The target is a putative gamma-glutamylcyclotransferase from Actinomycetes, and the sequence used here may be a single domain of the protein. The site of interest is a surface made mostly of strands and loops, with a short stretch of helix.

Target sequence: MRFERELGVADSLFAYGTLQFPQVLIHLLERCPALEPVAVSGWRAAALPGRVYPGLVPATDSVTPGVLLTGLTAAEWRILDAFEDDEYDLRTVEVHPGGRTAMTYVWTAPVSEQTWYSEEFAAAHLAAFVTRCARSKYR

Starting design, a helical minibinder of 63 residues: PKEEFEALFEKFQELYKKAAGKNPETLKQLENVAVWAYKSGNEGGIELLELLIKVLEKILAQQ

On the target, the site includes the strand residues Pro37, Val38, Ala39, Ser41, Val63, Pro65 and His96, loops around Asp61, Pro97 and Tyr117, and the helical pair Glu119 and Glu120. All structures and binding outcomes here are computed predictions, not measurements. Each variant is built from the running best and compared with it. At first this is the starting design, which has no reliably modelled position on the target.

## Variant 1: Glu25Asp and Glu47Ser

One binder glutamate, in helix 2, is shortened to aspartate, and another, in helix 3, becomes a small neutral serine. Neither has assignable contacts beforehand. The pair is predicted to impair binding. The binder's placement stays uncertain, so no structural explanation is available.

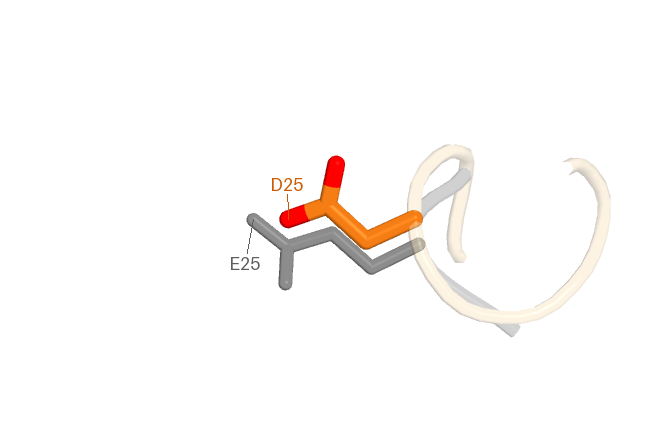
Glu25Asp, with the old binder laid onto the new pose and no target residue near enough to draw; close-ups show old side chains in gray, new ones in orange and target residues in blue. Each close-up shows one of several predicted models, with close polar atoms joined by dashes; the text follows the consensus of the predictions, so the two can differ.

## Variant 2: Asn23Thr and Glu47Asn

Threonine replaces a loop asparagine of the binder, and position 47 trades its acid for an amide. The original residues have no established partners. Predicted binding is essentially unchanged. No definite binding mode emerges, and the starting design remains the running best.

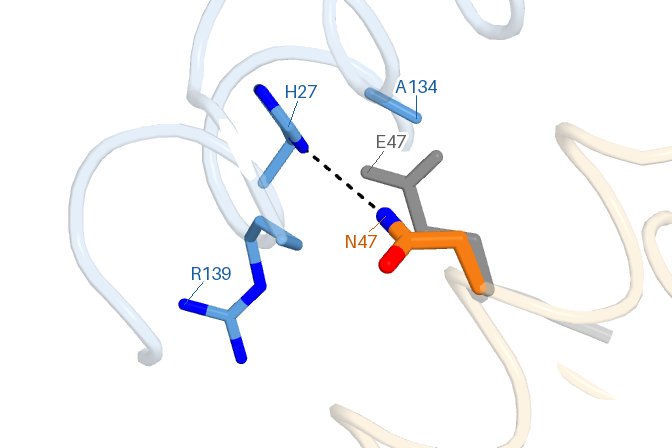
Glu47Asn with target His27, Ala134 and Arg139, the old binder overlaid on the new pose.

## Variant 3: Gln29Val and Ile59His

The binder's polar Gln29 in helix 2 becomes hydrophobic, while Ile59 in helix 3 becomes more polar. Neither has known contacts. This variant underperforms in silico, and its docking is unresolved. Valine's modest helix propensity could contribute, but the two substitutions cannot be separated.

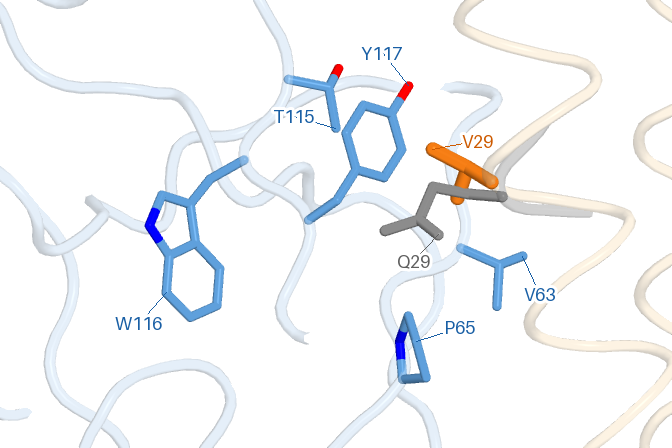
Gln29Val with target Val63, Pro65, Thr115, Trp116 and Tyr117.

## Variant 4: Val33Ala

This substitution trims two methyl groups from the binder's Val33, a helix 2 residue with no defined partner in the starting design. It is computed to be unfavorable. Lost hydrophobic surface is a possible cause, although neither design gives a dependable complex in which to check.

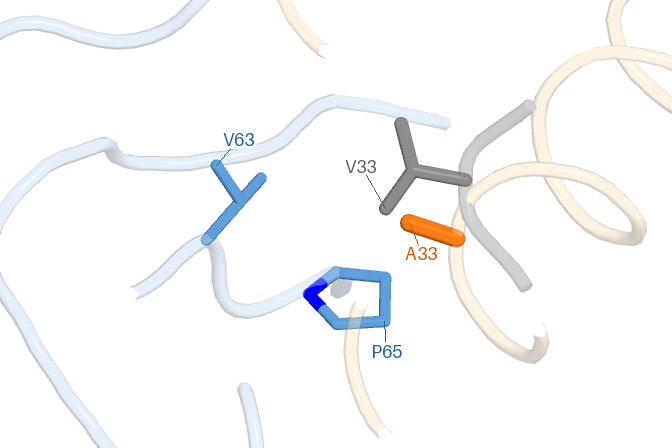
Val33Ala with target Val63 and Pro65.

## Variant 5: Lys28Arg and Val55Ile

Both substitutions are conservative: binder position 28 in helix 2 keeps its positive charge, and position 55 in helix 3 gains one carbon. Neither old residue has assignable contacts. The variant is predicted to bind more tightly and becomes the running best, with both substitutions carried forward.

The binder now takes a well-defined position. Its Arg28 lies against target Tyr117 and forms salt bridges with target Glu119 and Glu120, while its Ile55 rests on target Asp61. Arginine's flat guanidinium group can lie along an aromatic ring and engage several carboxylate oxygens, which plausibly suits this patch better than lysine's single amine. Isoleucine's extra reach may also help, and neither substitution can take sole credit.

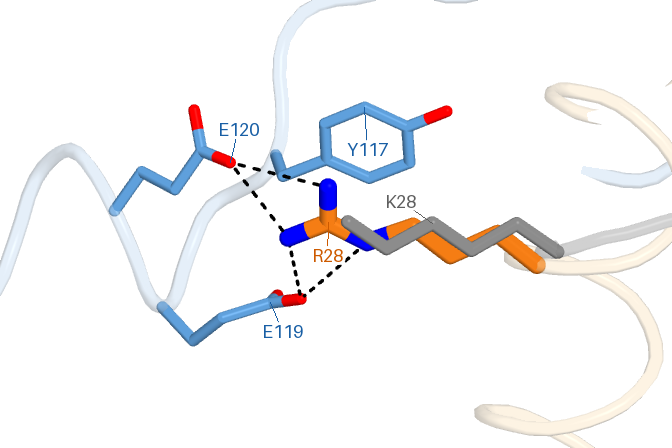
Lys28Arg with target Tyr117, Glu119 and Glu120.

## Variant 6: Phe5Leu and Val33Ala

The binder's Phe5, in helix 1, makes no lasting contact with the target, whereas its Val33 nestles against target Ala39, Val63 and Pro65. Shrinking both is expected to reduce affinity sharply. The binder loses its defined position. Alanine probably underfills the hydrophobic patch, and leucine might disturb the binder's own packing.

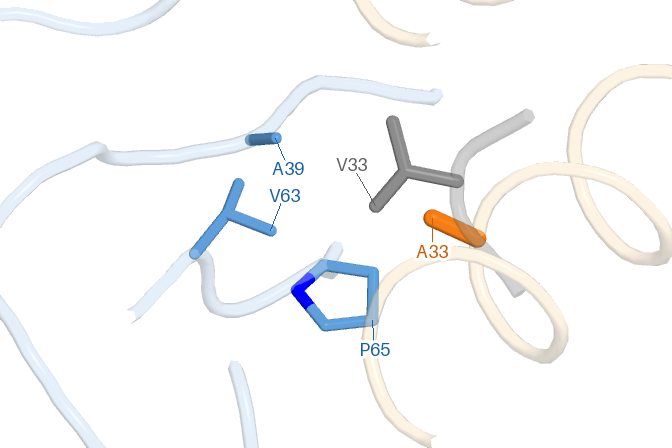
Val33Ala with target Ala39, Val63 and Pro65.

## Variant 7: Arg28Tyr and Val33Leu

Tyrosine replaces the binder arginine that pairs with target Glu119 and Glu120, and leucine replaces the valine on target Ala39, Val63 and Pro65. The combination is computed to be strongly unfavorable, and no trustworthy complex results. Tyrosine cannot form the salt bridges, and leucine may be too large for valine's place. Either could account for the loss.

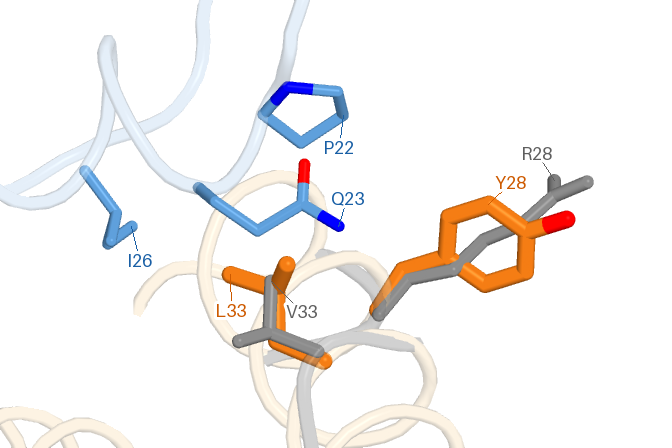
Val33Leu and Arg28Tyr with target Pro22, Gln23 and Ile26, the old binder overlaid on the new pose.

## Variant 8: Gln29Ile and Leu52Phe

In the running best, binder Gln29 lies across target Val63, Pro65 and Tyr117, and binder Leu52 reaches the same valine from helix 3. With isoleucine and phenylalanine in their places, the design is predicted to bind far more weakly. Its placement becomes uncertain. A branched side chain and a rigid ring may crowd target Val63, suggesting that shape matters here as well as hydrophobicity.

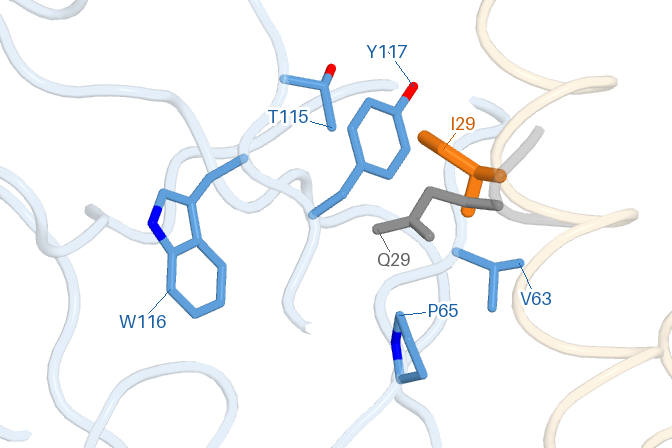
Gln29Ile with target Val63, Pro65, Thr115, Trp116 and Tyr117.

## Variant 9: Leu51Tyr

Tyrosine replaces the binder's Leu51, which sits in helix 3 against target Ser41 and His96. The substitution is predicted to impair binding.

The complex stays well defined, with Tyr51 still touching target His96 and now hydrogen bonding to target Ser41. Elsewhere, binder Thr26 gains a hydrogen bond to the backbone of target Asp61, binder Asn32 gains one to target Glu119, and binder Trp36 meets target Val67. However, binder Glu25 loses its packing against target Gln114 and its hydrogen bonds with target Thr115 and Tyr117. The larger ring seems to shift the binder, costing more at that loop than the new contacts repay.

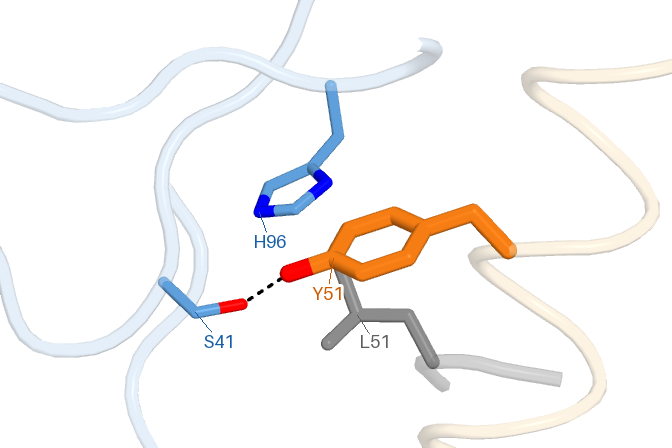
Leu51Tyr with target Ser41 and His96.

## Variant 10: Arg28Trp

The binder's Arg28, which contacts target Tyr117, Glu119 and Glu120, becomes a large neutral aromatic. The variant underperforms in silico and cannot be placed reliably. Tryptophan could in principle pack against tyrosine but offers no charge to the glutamates, which points to the salt bridges as an important part of arginine's role.

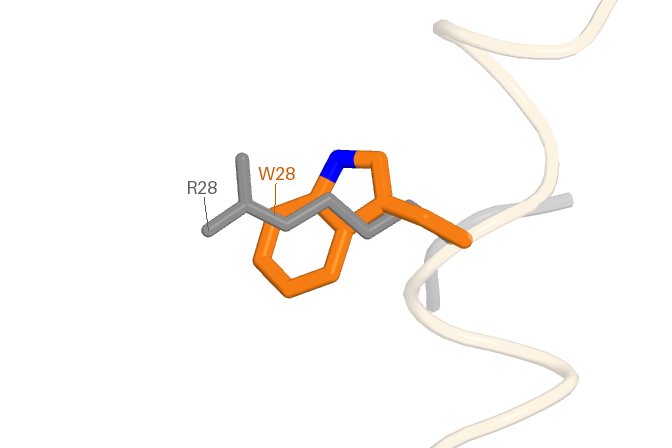
Arg28Trp, with the old binder overlaid on the new pose and no target residue within drawing distance.

## Variant 11: Glu47Ser

The binder's Glu47 hydrogen bonds to target His96 and the backbone of target Gly98, and leans on target Pro97. Serine at this position is expected to reduce affinity greatly. The defined binding mode disappears, probably because serine is too short to reach the hydrogen bond donors that the carboxylate engages.

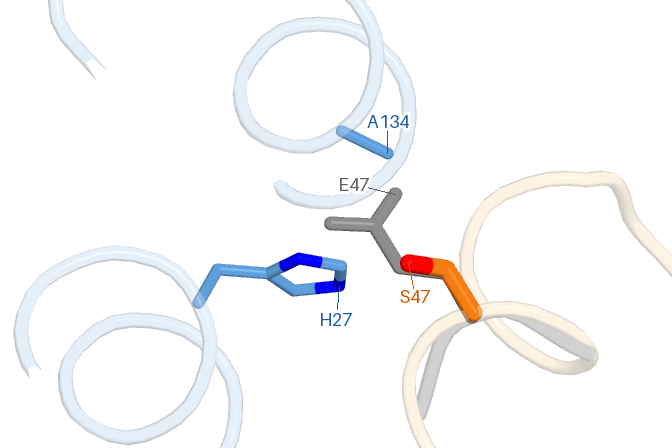
Glu47Ser with target His27 and Ala134, the old binder overlaid on the new pose.

## Variant 12: Gln29Trp and Ile59Arg

Tryptophan takes the place of binder Gln29, which contacts target Val63, Pro65 and Tyr117, and arginine replaces Ile59, which only grazes target Asp61. Together they are predicted to impair binding severely, leaving no clear docking. Tryptophan's bulk is a plausible cause. Any attraction between the new arginine and the target aspartate is evidently not enough to compensate.

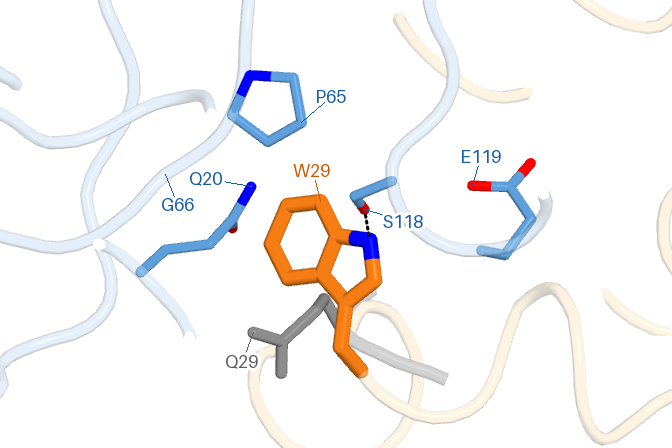
Gln29Trp with target Gln20, Pro65, Gly66, Ser118 and Glu119, the old binder overlaid on the new pose.

## Variant 13: Val33Ala

Alanine is tried alone again, now in a design where binder Val33 contacts target Ala39, Val63 and Pro65. This variant is predicted to bind more weakly, and its position is no longer well determined. That supports a packing role for valine's methyl groups. The larger loss in variant 6 suggests that Phe5Leu adds a cost of its own there.

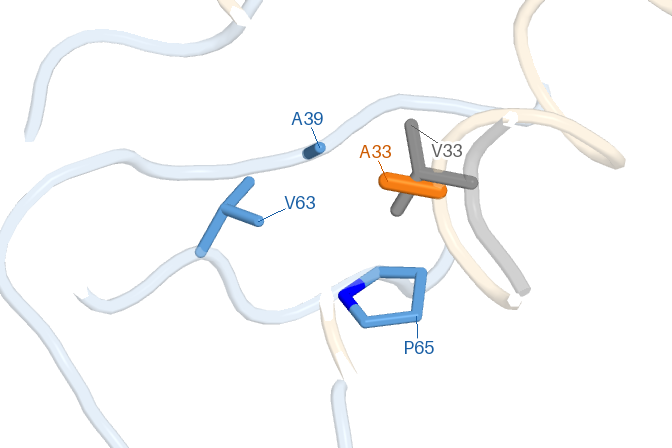
Val33Ala beside target Ala39, Val63 and Pro65.

## Variant 14: Leu51Gln and Lys58Leu

In binder helix 3, the leucine against target Ser41 and His96 turns polar, and the lysine against target Asp61 turns hydrophobic. The variant underperforms by a wide margin in silico, with no settled interface. It may suffer from poorer nonpolar packing at position 51, from losing a positive charge beside the aspartate, or from both.

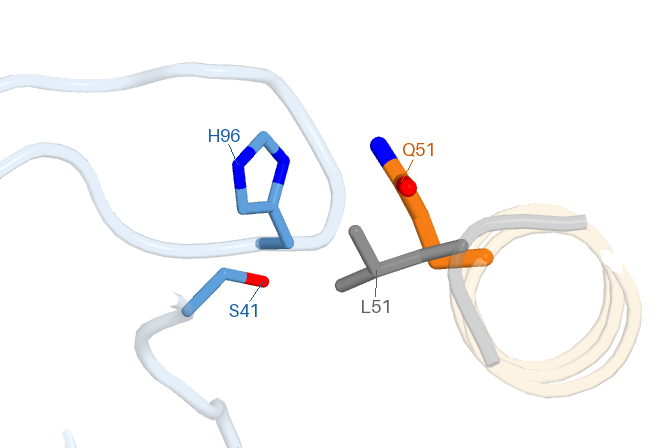
Leu51Gln with target Ser41 and His96.

## Variant 15: Leu30Ala and Glu47Arg

The binder's Leu30, in helix 2 against target Val63, is cut back to alanine. Its Glu47, which engages target His96, Pro97 and Gly98, is reversed in charge. The pair is computed to be unfavorable, and the docking becomes ambiguous. Arginine cannot accept hydrogen bonds as glutamate does, and alanine likely covers less of the target valine, though their separate effects are unknown.

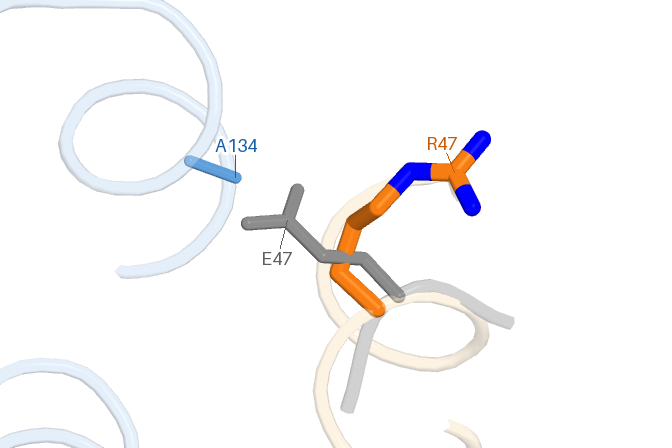
Glu47Arg with target Ala134, the old binder overlaid on the new pose.

## Variant 16: Asn32Tyr and Gln62Asn

Binder Asn32 in helix 2 brushes target Tyr117 and Glu119, while binder Gln62 in helix 3 hydrogen bonds to target Asp61. Enlarging the first and shortening the second is expected to reduce affinity. No reliable complex is modelled. Tyrosine may crowd its neighbors, or the shorter amide may fail to reach the aspartate.

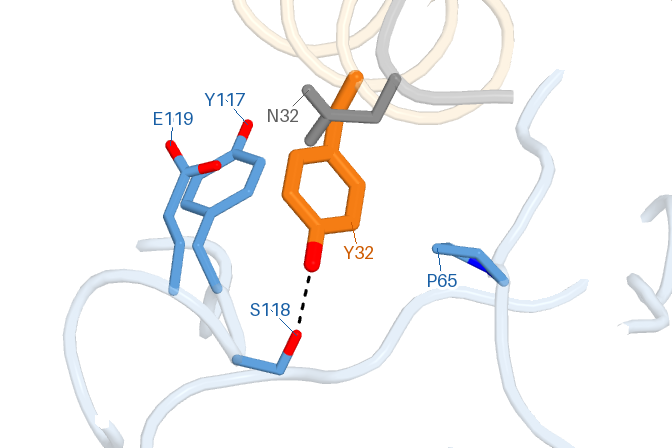
Asn32Tyr with target Pro65, Tyr117, Ser118 and Glu119.

## Variant 17: Lys39Arg and Asn42Thr

These substitutions fall in binder helices 2 and 3, at residues with no persistent target contact. The variant outperforms the running best in silico and replaces it, so both are kept. Neither Arg39 nor Thr42 touches the target consistently, and the contacts do not explain the gain. An effect on the binder's own conformation is possible.

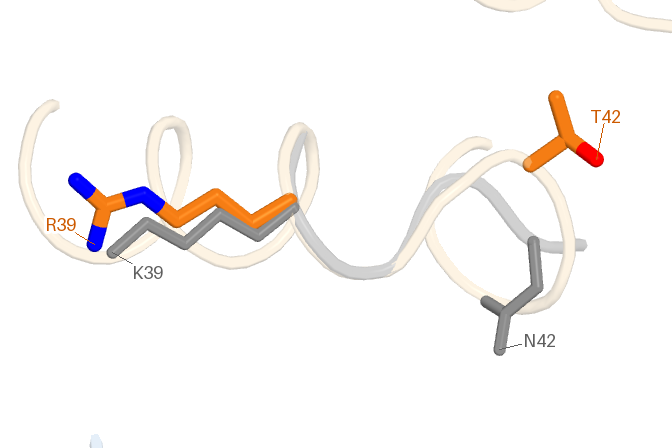
Lys39Arg and Asn42Thr, with no target residue close enough to show.

## Variant 18: Arg28Lys and Glu47Trp

Binder Arg28, the partner of target Tyr117, Glu119 and Glu120, reverts to lysine, and tryptophan replaces the glutamate at target His96, Pro97 and Gly98. The result is predicted to bind much more weakly. The binder docks differently, with Trp47 against target Ala134 and Tyr138 and Lys28 lacking a stable partner. Altering both polar anchors at once probably costs it the original site.

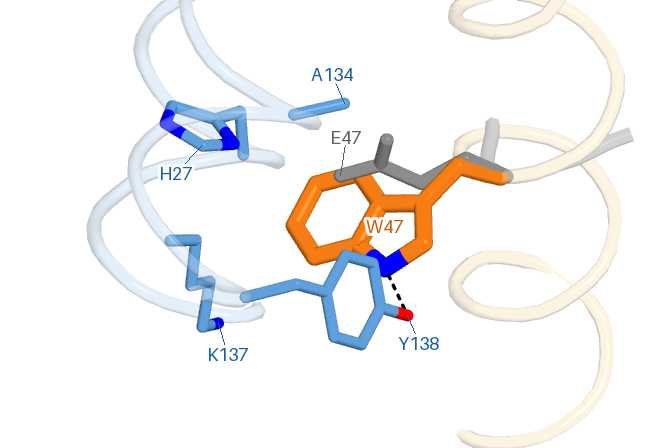
Glu47Trp with target His27, Ala134, Lys137 and Tyr138, the old binder overlaid on the new pose.

## Variant 19: Trp36Met

Methionine replaces the binder's Trp36, a helix 2 residue resting on target Pro37 and Val38. The substitution is predicted to improve binding greatly, and this variant becomes the running best. Met36 keeps both contacts and adds target Pro65, while binder Leu52 loses touch with target Val63. A slim, flexible side chain likely follows this nonpolar strand surface more closely than a rigid indole can.

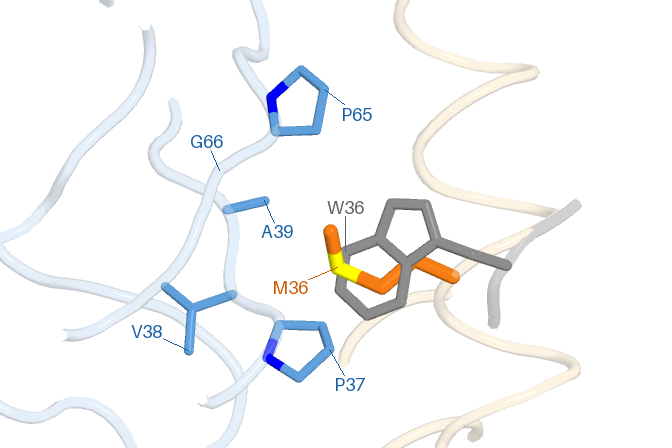
Trp36Met with target Pro37, Val38, Ala39, Pro65 and Gly66.

## The resulting design

The overall best is variant 19, which carries Lys28Arg, Trp36Met, Lys39Arg, Asn42Thr and Val55Ile. It is predicted to bind far more tightly than the starting design, through a confidently modelled interface.

Final sequence: PKEEFEALFEKFQELYKKAAGKNPETLRQLENVAVMAYRSGTEGGIELLELLIKILEKILAQQ

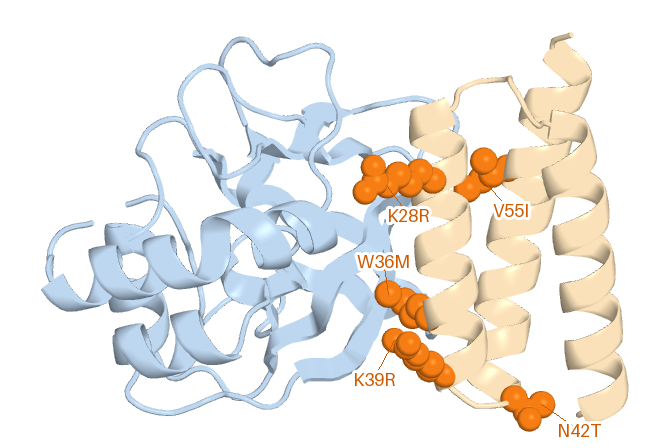
The whole final complex, with the target in pale blue, the binder in pale orange and side chains that differ from the start as orange spheres.

## What the target wants from a binder

The predictions favor a closely fitted center of medium-sized side chains, flanked by polar anchors. In binder helix 2, Gln29, Leu30, Val33 and Met36 cover the target's nonpolar Pro37, Val38, Ala39, Val63 and Pro65. Single substitutions support valine over alanine at position 33 and flexible methionine over tryptophan at 36.

On the same helix, the favored design has arginine at 28 for target Tyr117, Glu119 and Glu120, and glutamate at 25 to hydrogen bond with target Thr115. Helix 3 does best with a long hydrogen bond acceptor, Glu47, facing target His96 and Gly98, while binder Leu48 and Leu51 pack around that histidine. Binder Ile55, Lys58 and Gln62 meet target Asp61 through packing, a salt bridge and a hydrogen bond respectively, although none is tested alone. Binder Arg39 and Thr42 are favored as a pair, without steady target contacts.

The predictions argue against removing the charged anchors at binder positions 28 and 47, shrinking position 33, or placing aromatic rings at 28 or 51. Branched or bulky replacements for Gln29 also fare poorly, though always alongside a second substitution. Added bulk or a new hydrogen bond is best judged across the whole interface, since a local gain can come with lost contacts elsewhere.